The target is carcinoembryonic antigen-related cell adhesion molecule 16-like, from Emydidae, possibly just one domain of it.

Target sequence: MGGLSGTNPCPPWGTAWMGRILAVSVLFSSLLPARASVTLMPVPPQPRVGQAVTLAVQGMQGPAQLCAWYRGLTTARSQRILIFVPPWELHRGPAFTGRETPANDCSLRIIGVTPQDSGDYTLVFQAGGRYAETFGRLQVSGKSNGGAVEVDRMGPGFTPN

Starting minibinder: MSYQEYLRERRRELRGLGEEEMPEDWKRTMKEILRELIEIYERRGREAEYMLRYLRRLLRQVQ

A model of the two together, with the target as the first chain:
């Protein structure tokens, strides 16, 4: 018999009125960022040594037309990992290690992460006729269990990697 | 420079621009990338003609 009445004779405006006001304010704030922001999210957020991570591109408007990835907060050519023109054209830069793979949405997958992969990354891109630059940070956590375990177990009959 | 300081500096630059304006360093960087790629495909000759038309279109969008 409760609040599912179709007439709702006591409108929830008493307590829910404040909720509606707050919702409208939040919607205006969330709908009006200064620019449509593109962000980079590591997935998983803190990969362990030896795992793979994807620097996932969030908020890109329209299809990716060109992606250029850099190591650090820089666009110096010496720090370029790669340029990707989706869906086919890959140009390796001086910072390419062979562990990186771009996706059609400009996301970057890095396999076999090491502590040296921790730090900042810069993406410069063109998508939907617009160009921009964004940054993300990667933190690789944990010790190299595979390396340490492999060293400790290296003897006659070494088995797990 | 910390990441938070970097974001504050970048946000300050964007506040100085209208919504349709882009930072000049972003334009310069993208133009450099596109011109480098155009040069690569020009050396490849006829096989690259479709890619050259595409890259030149992208460059016009940065102008």
């Amino acid at each position: 018999m409760g609040g599912l009445s179709g007439t709702n004779p006591c409108p929830p405006w008493g307590t829910a009125w404040m909720g509606r006001i707050l919702a409208v304010s939040v919607l205006f704030s969330s709908l009006l960022p200064a620019r449509a922001s593109v962000t980079l999210m590591p997935v998983p957020p803190q990969p362990r040594v030896g795992q793979a991570v994807t620097l996932a591109v969030q908020g890109m408007q329209g299809p990716a037309q060109l992606c250029a990835w850099y190591r650090g907060l820089t666009t110096a050519r010496s720090q370029r990992i790669l340029i990707f023109v989706p869906p086919w054209e890959l140009h390796r830069g001086p910072a390419f290690t062979g562990r990186e793979t771009p996706a059609n949405d400009c996301s970057l997958r890095i396999i076999g992460v090491t502590p040296q992969d921790s730090g900042d990354y810069t993406l410069v891109f063109q998508a939907g006729g617009r160009y921009a630059e964004t940054f993300g940070r990667l933190q690789v956590s944990g010790k190299s269990n595979g390396g340490a375990v492999e060293v400790d177990r290296m003897g006659p009959g070494f088995t797990p990697n | 420079m910390s990441y938070q300081e970097y974001l504050r500096e970048r946000r300050r630059e964007l506040r100085g621009l209208g919504e349709e304006e882009m930072p000049e360093d972003w334009k310069r960087t993208m133009k450099e990338i596109l011109r480098e790629l155009i040069e690569i495909y020009e050396r490849r000759g006829r096989e690259a003609e479709y890619m050259l038309r595409y890259l030149r279109r992208l460059l016009r969008q940065v102008q």

Every structure and outcome here is a computed prediction, not a laboratory measurement.

## Trial 1: E36L/R57Y

The starting design is the first reference. In its second helix, E36 forms salt bridges with the target's R77 and R80, while R57 in the third helix grazes the target's Q65.

Computed binding goes down, and the variant cannot be placed reliably on the target. Leucine cannot pair with arginine's charge, a likely cause, though R57Y may contribute.

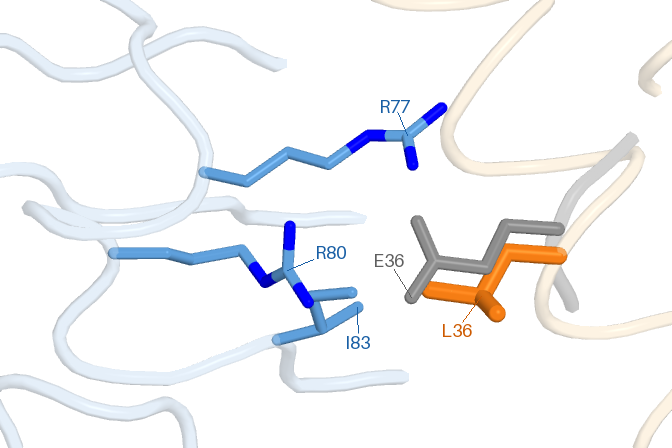
E36L near the target's R77, R80 and I83, with the old side chain gray, the new one orange and target residues blue. Only one of the repeated predictions is pictured each time, with dashes for its possible hydrogen bonds; the text goes by what most predictions agree on, which may be fewer bonds.

## Trial 2: L17M/M22A

The binder's loop residue L17 brushes the target's R35, and M22 in helix 2 rests against the target's R35 and Y131.

Computed binding stays about level, so the reference is kept. The binder shifts, and neither new residue keeps a consistent contact, suggesting that the methionine at 22 is dispensable.

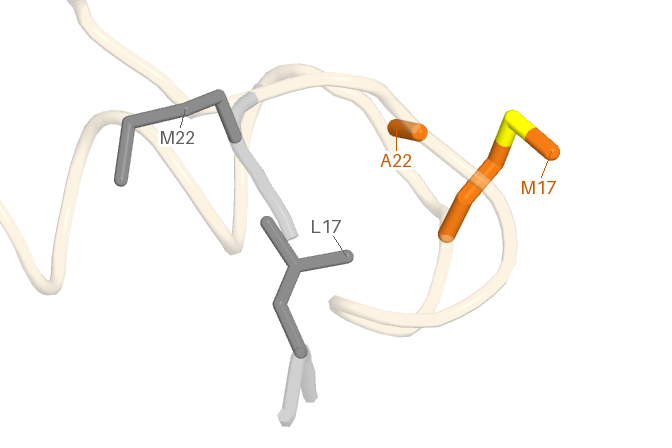
M22A and L17M, with the old binder overlaid on the new pose and no target residue near enough to draw.

## Trial 3: Y3I/G18S/W26E

The binder's Y3 skims the target's D120 and R137, and G18 makes a backbone hydrogen bond to the target's R35. In helix 2, W26 covers the target's Y131, A132 and E133, hydrogen bonding to the last.

Computed binding hardly moves, and the reference stays. In a shifted pose, I3 meets the target's T39, S18 comes free and E26 makes only slight contact. The binder's R10 and R11 reach the target's F135, perhaps offsetting the lost tryptophan.

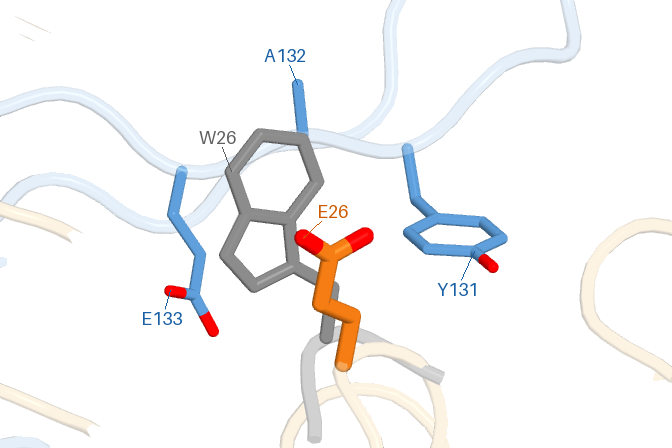
W26E beside the target's Y131, A132 and E133.

## Trial 4: Y6F/Y54E

Y6 in the binder's first helix lies against the target's L73 and F135. Y54, in its third, touches the target's V85 and hydrogen bonds to the backbone of Q65.

Computed binding goes down, with no dependable pose. Y6F removes only a hydroxyl, whereas Y54E puts a charge where a ring met valine, making it the likelier, though unproven, cause.

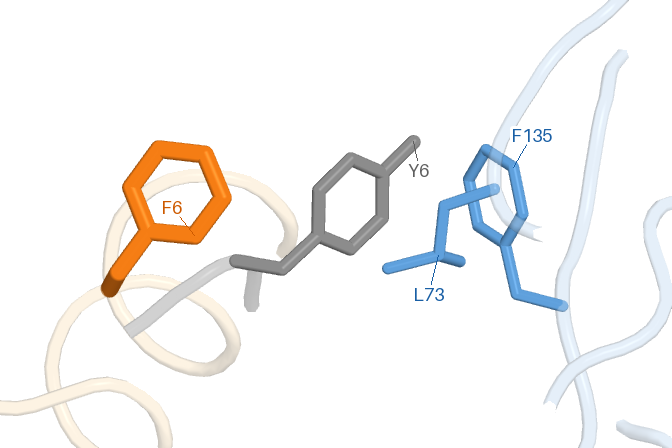
Y6F beside the target's L73 and F135.

## Trial 5: I33M/I40L

Both replacements fall in the binder's helix 2, where I33 nestles among the target's L66, I83 and V124, and I40 leans on the target's H91.

Computed binding goes down and the placement becomes uncertain. Both new residues are still hydrophobic, so shape may matter here as well as greasiness.

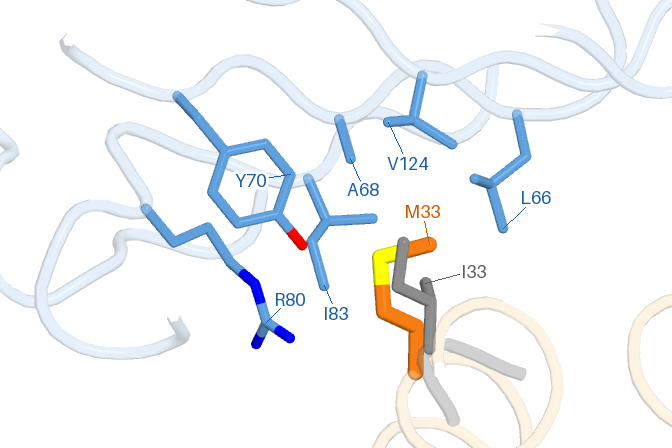
I33M amid the target's L66, I83 and V124.

## Trial 6: T29S/I33L/E36T

Along one face of the binder's helix 2, T29 touches the target's T75 and V124, I33 fills the hydrophobic patch, and E36 pairs with the target's R77 and R80.

Again computed binding goes down without a trustworthy pose. Losing a methyl group, a branching pattern and a charge together prevents assigning blame, but the result echoes the earlier replacements at 33 and 36.

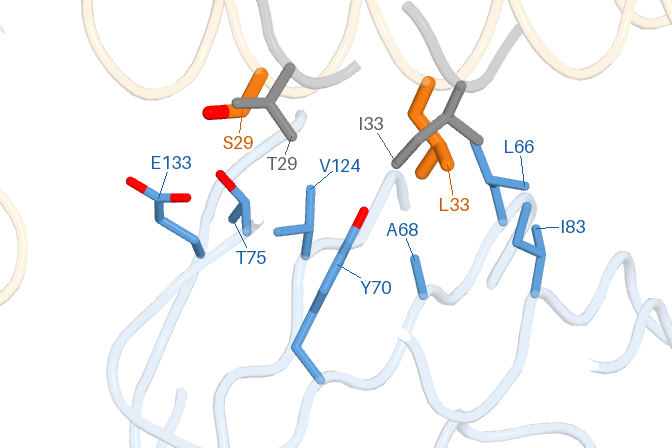
I33L and T29S near the target's L66, T75, I83 and V124.

## Trial 7: R10L/W26Y

The binder's R10 forms a salt bridge with the target's E133, while W26 lies over the target's Y131 through E133.

Computed binding goes down, and no clear pose emerges. Since W26E is tolerated in trial 3, suspicion falls on the lost arginine, although tyrosine could fit poorly in its own way.

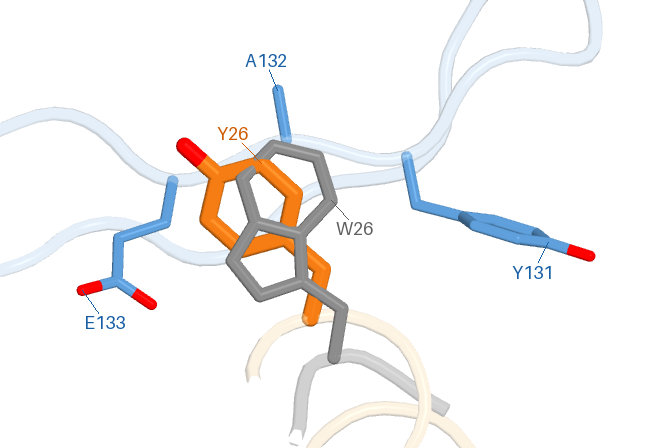
W26Y beside the target's Y131, A132 and E133.

## Trial 8: E21Q/Y54Q

The binder's E21 hydrogen bonds through its backbone to the target's R35, and Y54 contacts the target's Q65 and V85.

Computed binding goes down here too, leaving the pose unresolved. Glutamine at 21 could keep a backbone bond, so the missing ring at 54, shared with trial 4, is a plausible explanation.

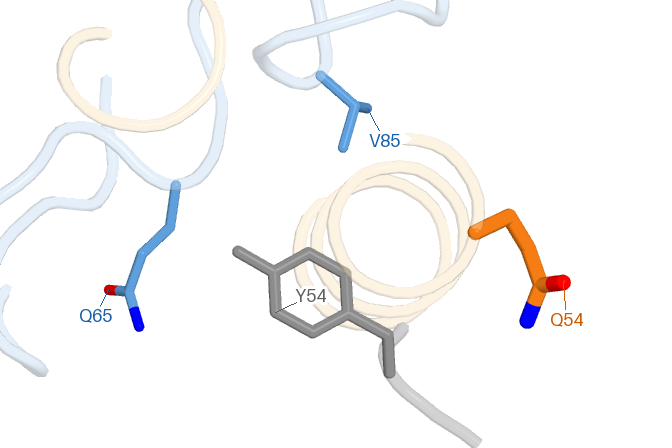
Y54Q near the target's Q65 and V85.

## Trial 9: M22V/W26T

Smaller, branched side chains replace the binder's M22, which touches the target's R35 and Y131, and W26, which covers the target's Y131 through E133.

Computed binding goes up, and this variant becomes the reference. T26 touches the same target stretch without the hydrogen bond, and V22 grazes the target's E133. Less bulk may let the binder settle differently, and its pose does shift. The binder's Y54 loses its hydrogen bond, which therefore seems inessential.

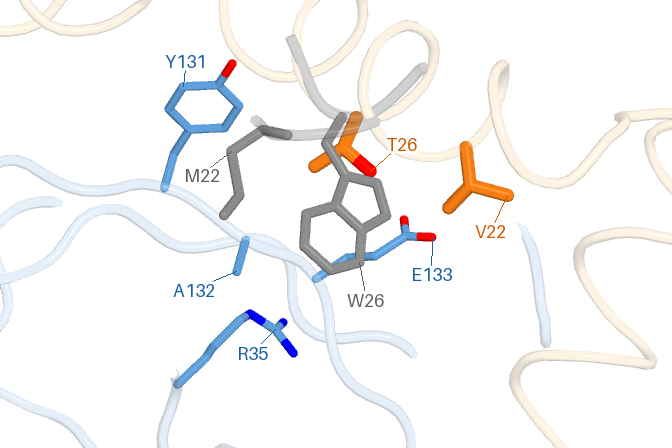
W26T and M22V near the target's R35, Y131, A132 and E133.

## Trial 10: V22F/P23E

Near the start of the binder's helix 2, V22 only brushes the target's E133, and P23 has no lasting contact.

Computed binding goes up, so both replacements carry forward. F22 reaches the target's E133 and F135, and E23 forms a salt bridge with the target's R35. Either the added aromatic surface or the charge pair could be responsible.

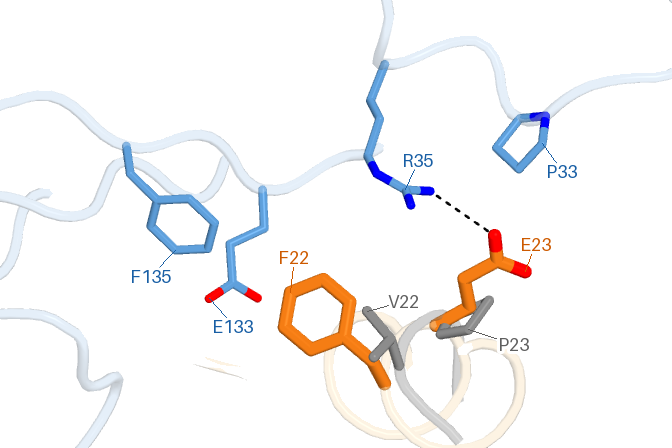
V22F and P23E near the target's R35, E133 and F135.

## Trial 11: Q4S/K27R/E47G

In the reference's helix 1, Q4 touches the target's T39 and F135 and hydrogen bonds to the F135 backbone. The binder's K27 rests on the target's Y131, and its loop residue E47 makes no regular contact.

Computed binding goes up sharply, giving a new reference. S4 hydrogen bonds to the backbones of the target's L40 and F135, and the binder's L7 gains contact with the target's R137. R27 stays on Y131, and G47 remains off the interface. The short serine may seat helix 1 more closely, but the three replacements share the credit.

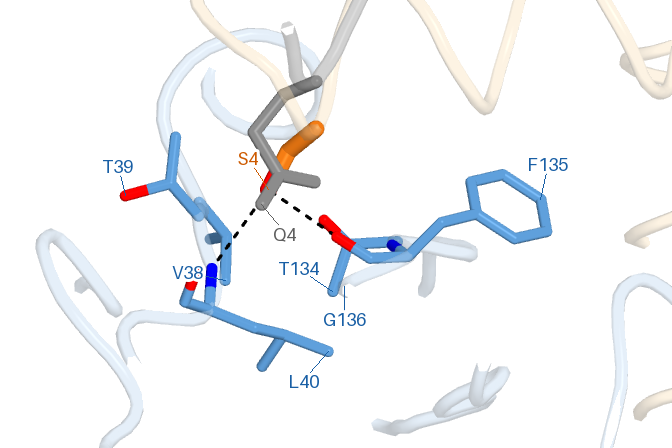
Q4S near the target's T39, L40 and F135.

## Trial 12: E23P/L58I

The binder's E23 pairs with the target's R35. In helix 3, L58 lies against the target's Q65 and Q126, with a backbone hydrogen bond to the latter.

Computed binding goes down. The restored proline loses the salt bridge, while I58 keeps the backbone bond but now sits against the target's Q65 and L66. The binder's S4 also loses the target's T39 and L40. These losses probably outweigh new polar contacts elsewhere.

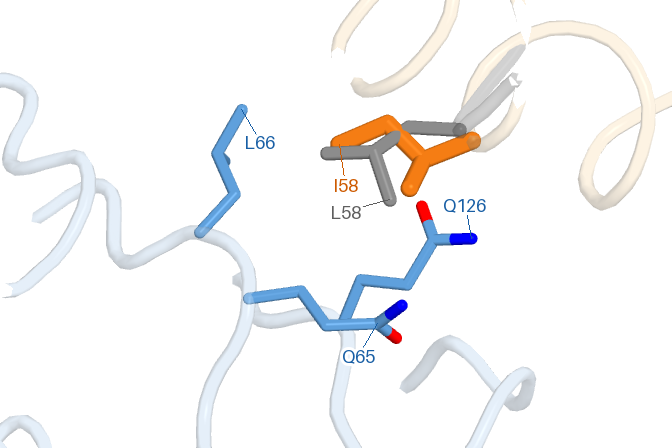
L58I beside the target's Q65, L66 and Q126.

## Trial 13: R11K/F22L

In the reference, R11 touches the target's L73, T74 and F135 and hydrogen bonds to T75 and the L73 backbone. The binder's F22 meets the target's F135.

Computed binding is essentially unchanged, and the reference stands. K11 trades the hydrogen bonds for a salt bridge with the target's E133, which may compensate. L22 only skims E133, so a ring at 22 appears optional.

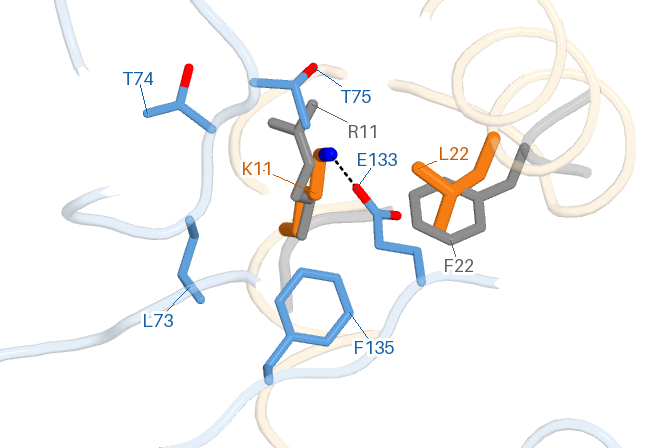
R11K and F22L near the target's L73, T74, T75, E133 and F135.

## Trial 14: D25E/T26E

The binder's D25 has no stable contact in the reference. T26 lies along the target's Y131 through E133 and now hydrogen bonds to E133.

Computed binding holds about steady, and neither replacement is kept. E25 stays free, while E26 pairs with the target's R35 but also nears the negative E133. Attraction and repulsion may roughly cancel.

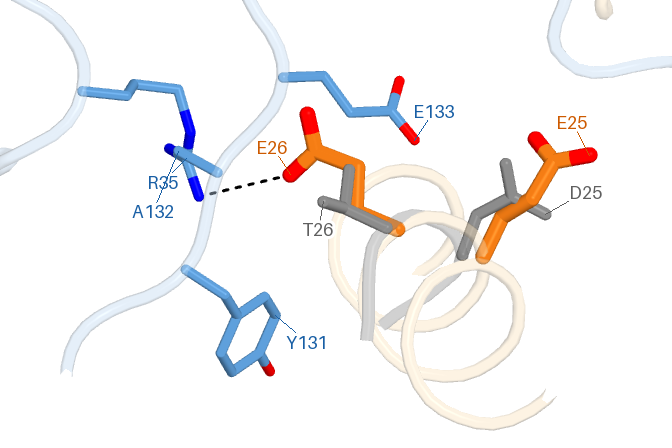
T26E and D25E near the target's R35, Y131, A132 and E133.

## Trial 15: E36D/Q61T

The binder's E36 bridges to the target's R77 and R80, and Q61 in helix 3 hydrogen bonds to the target's Q126.

Little changes in computed binding, so the reference remains. D36 and T61 both preserve those interactions. Set beside the leucine and threonine variants, this suggests that charge matters more than length at 36.

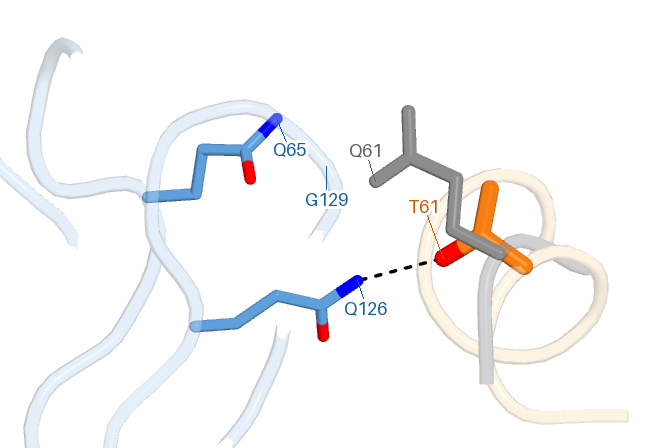
Q61T near the target's Q65, Q126 and G129.

## Trial 16: R27Y/L58K

The binder's R27 leans on the target's Y131, and L58 sits against the target's Q65 and Q126.

Computed binding goes down. Y27 still meets Y131, but K58 makes only glancing contacts, and the binder's Q61 loses its hydrogen bond to Q126. Together with trial 12, this hints that leucine's shape suits position 58, though neither trial isolates it.

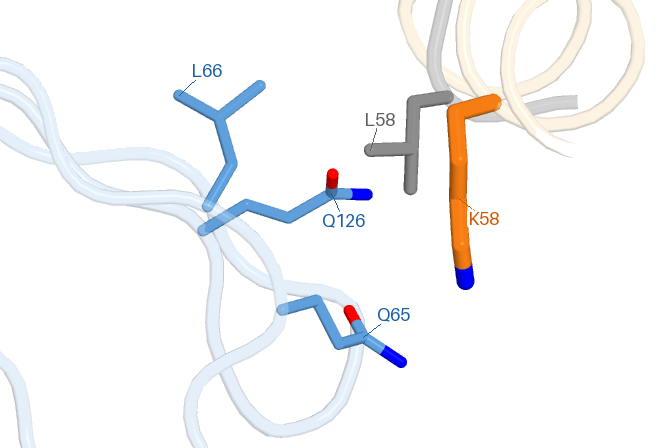
L58K beside the target's Q65, L66 and Q126.

## Trial 17: R15L/E32D

Neither R15 in the binder's helix 1 nor E32 in its helix 2 touches the target consistently.

Computed binding goes up, and the variant becomes the reference. Both new residues stay off the interface, and the binder's F22 loses contact with the target's F135. The contacts do not explain the gain.

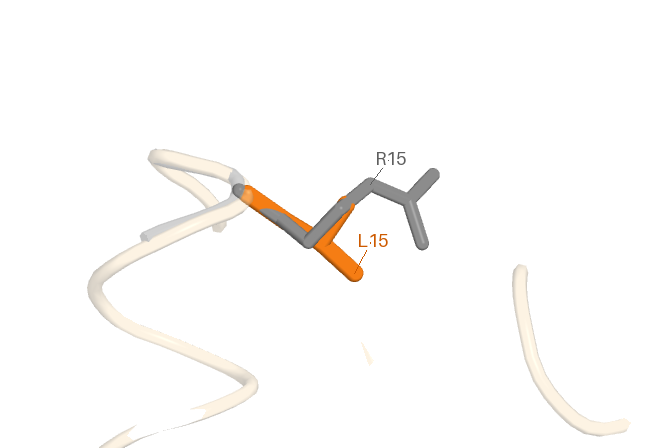
R15L, with the old binder overlaid on the new pose and no target residue near enough to draw.

## What the predictions favor

The best design carries Q4S/R15L/M22F/P23E/W26T/K27R/E32D/E47G. Its computed binding is far above the start's, and its interface is predicted with confidence.

Final sequence: MSYSEYLRERRRELLGLGEEEFEEDTRRTMKDILRELIEIYERRGRGAEYMLRYLRRLLRQVQ

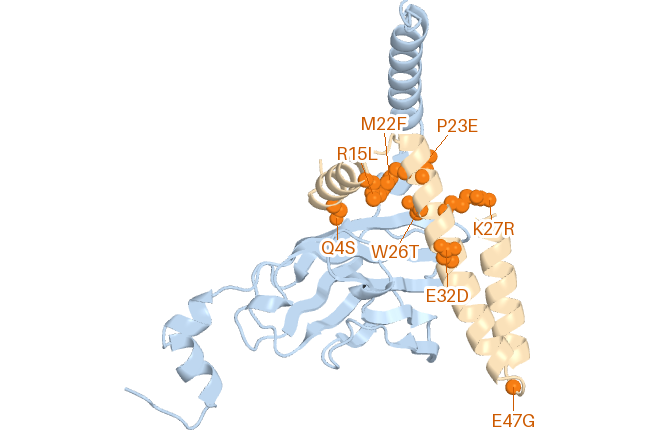
The final complex, with the target pale blue, the binder pale orange and side chains that differ from the start as orange spheres.

The predictions favor a hydrophobic face on the binder's helix 2, with M30, I33, L34 and L37 covering the target patch around L66, I83 and V124. At its edges, they favor an acid at binder position 36 for the target's R77 and R80, and retain the binder's Y41 against the target's E89 and H91. A small threonine at binder position 26 suits the target's Y131 through E133. An acid near the target's R35 also appears useful, though in the final model the binder's E19 supplies it rather than E23.

On helix 1, the favored arrangement has a small hydrogen-bonding residue at 4 for the target's L40 and F135 backbones, leucine at 7 against the target's F135 and R137, and arginine or lysine at 11 near the target's L73. On helix 3, it has Y54 on the target's V85 and L58 against the target's Q65 and Q126.

The replacements to avoid are those that neutralize binder position 36, reshape I33 or L58, or swap the ring of Y54 for a polar chain. Each accompanies lower computed binding, though always alongside other replacements.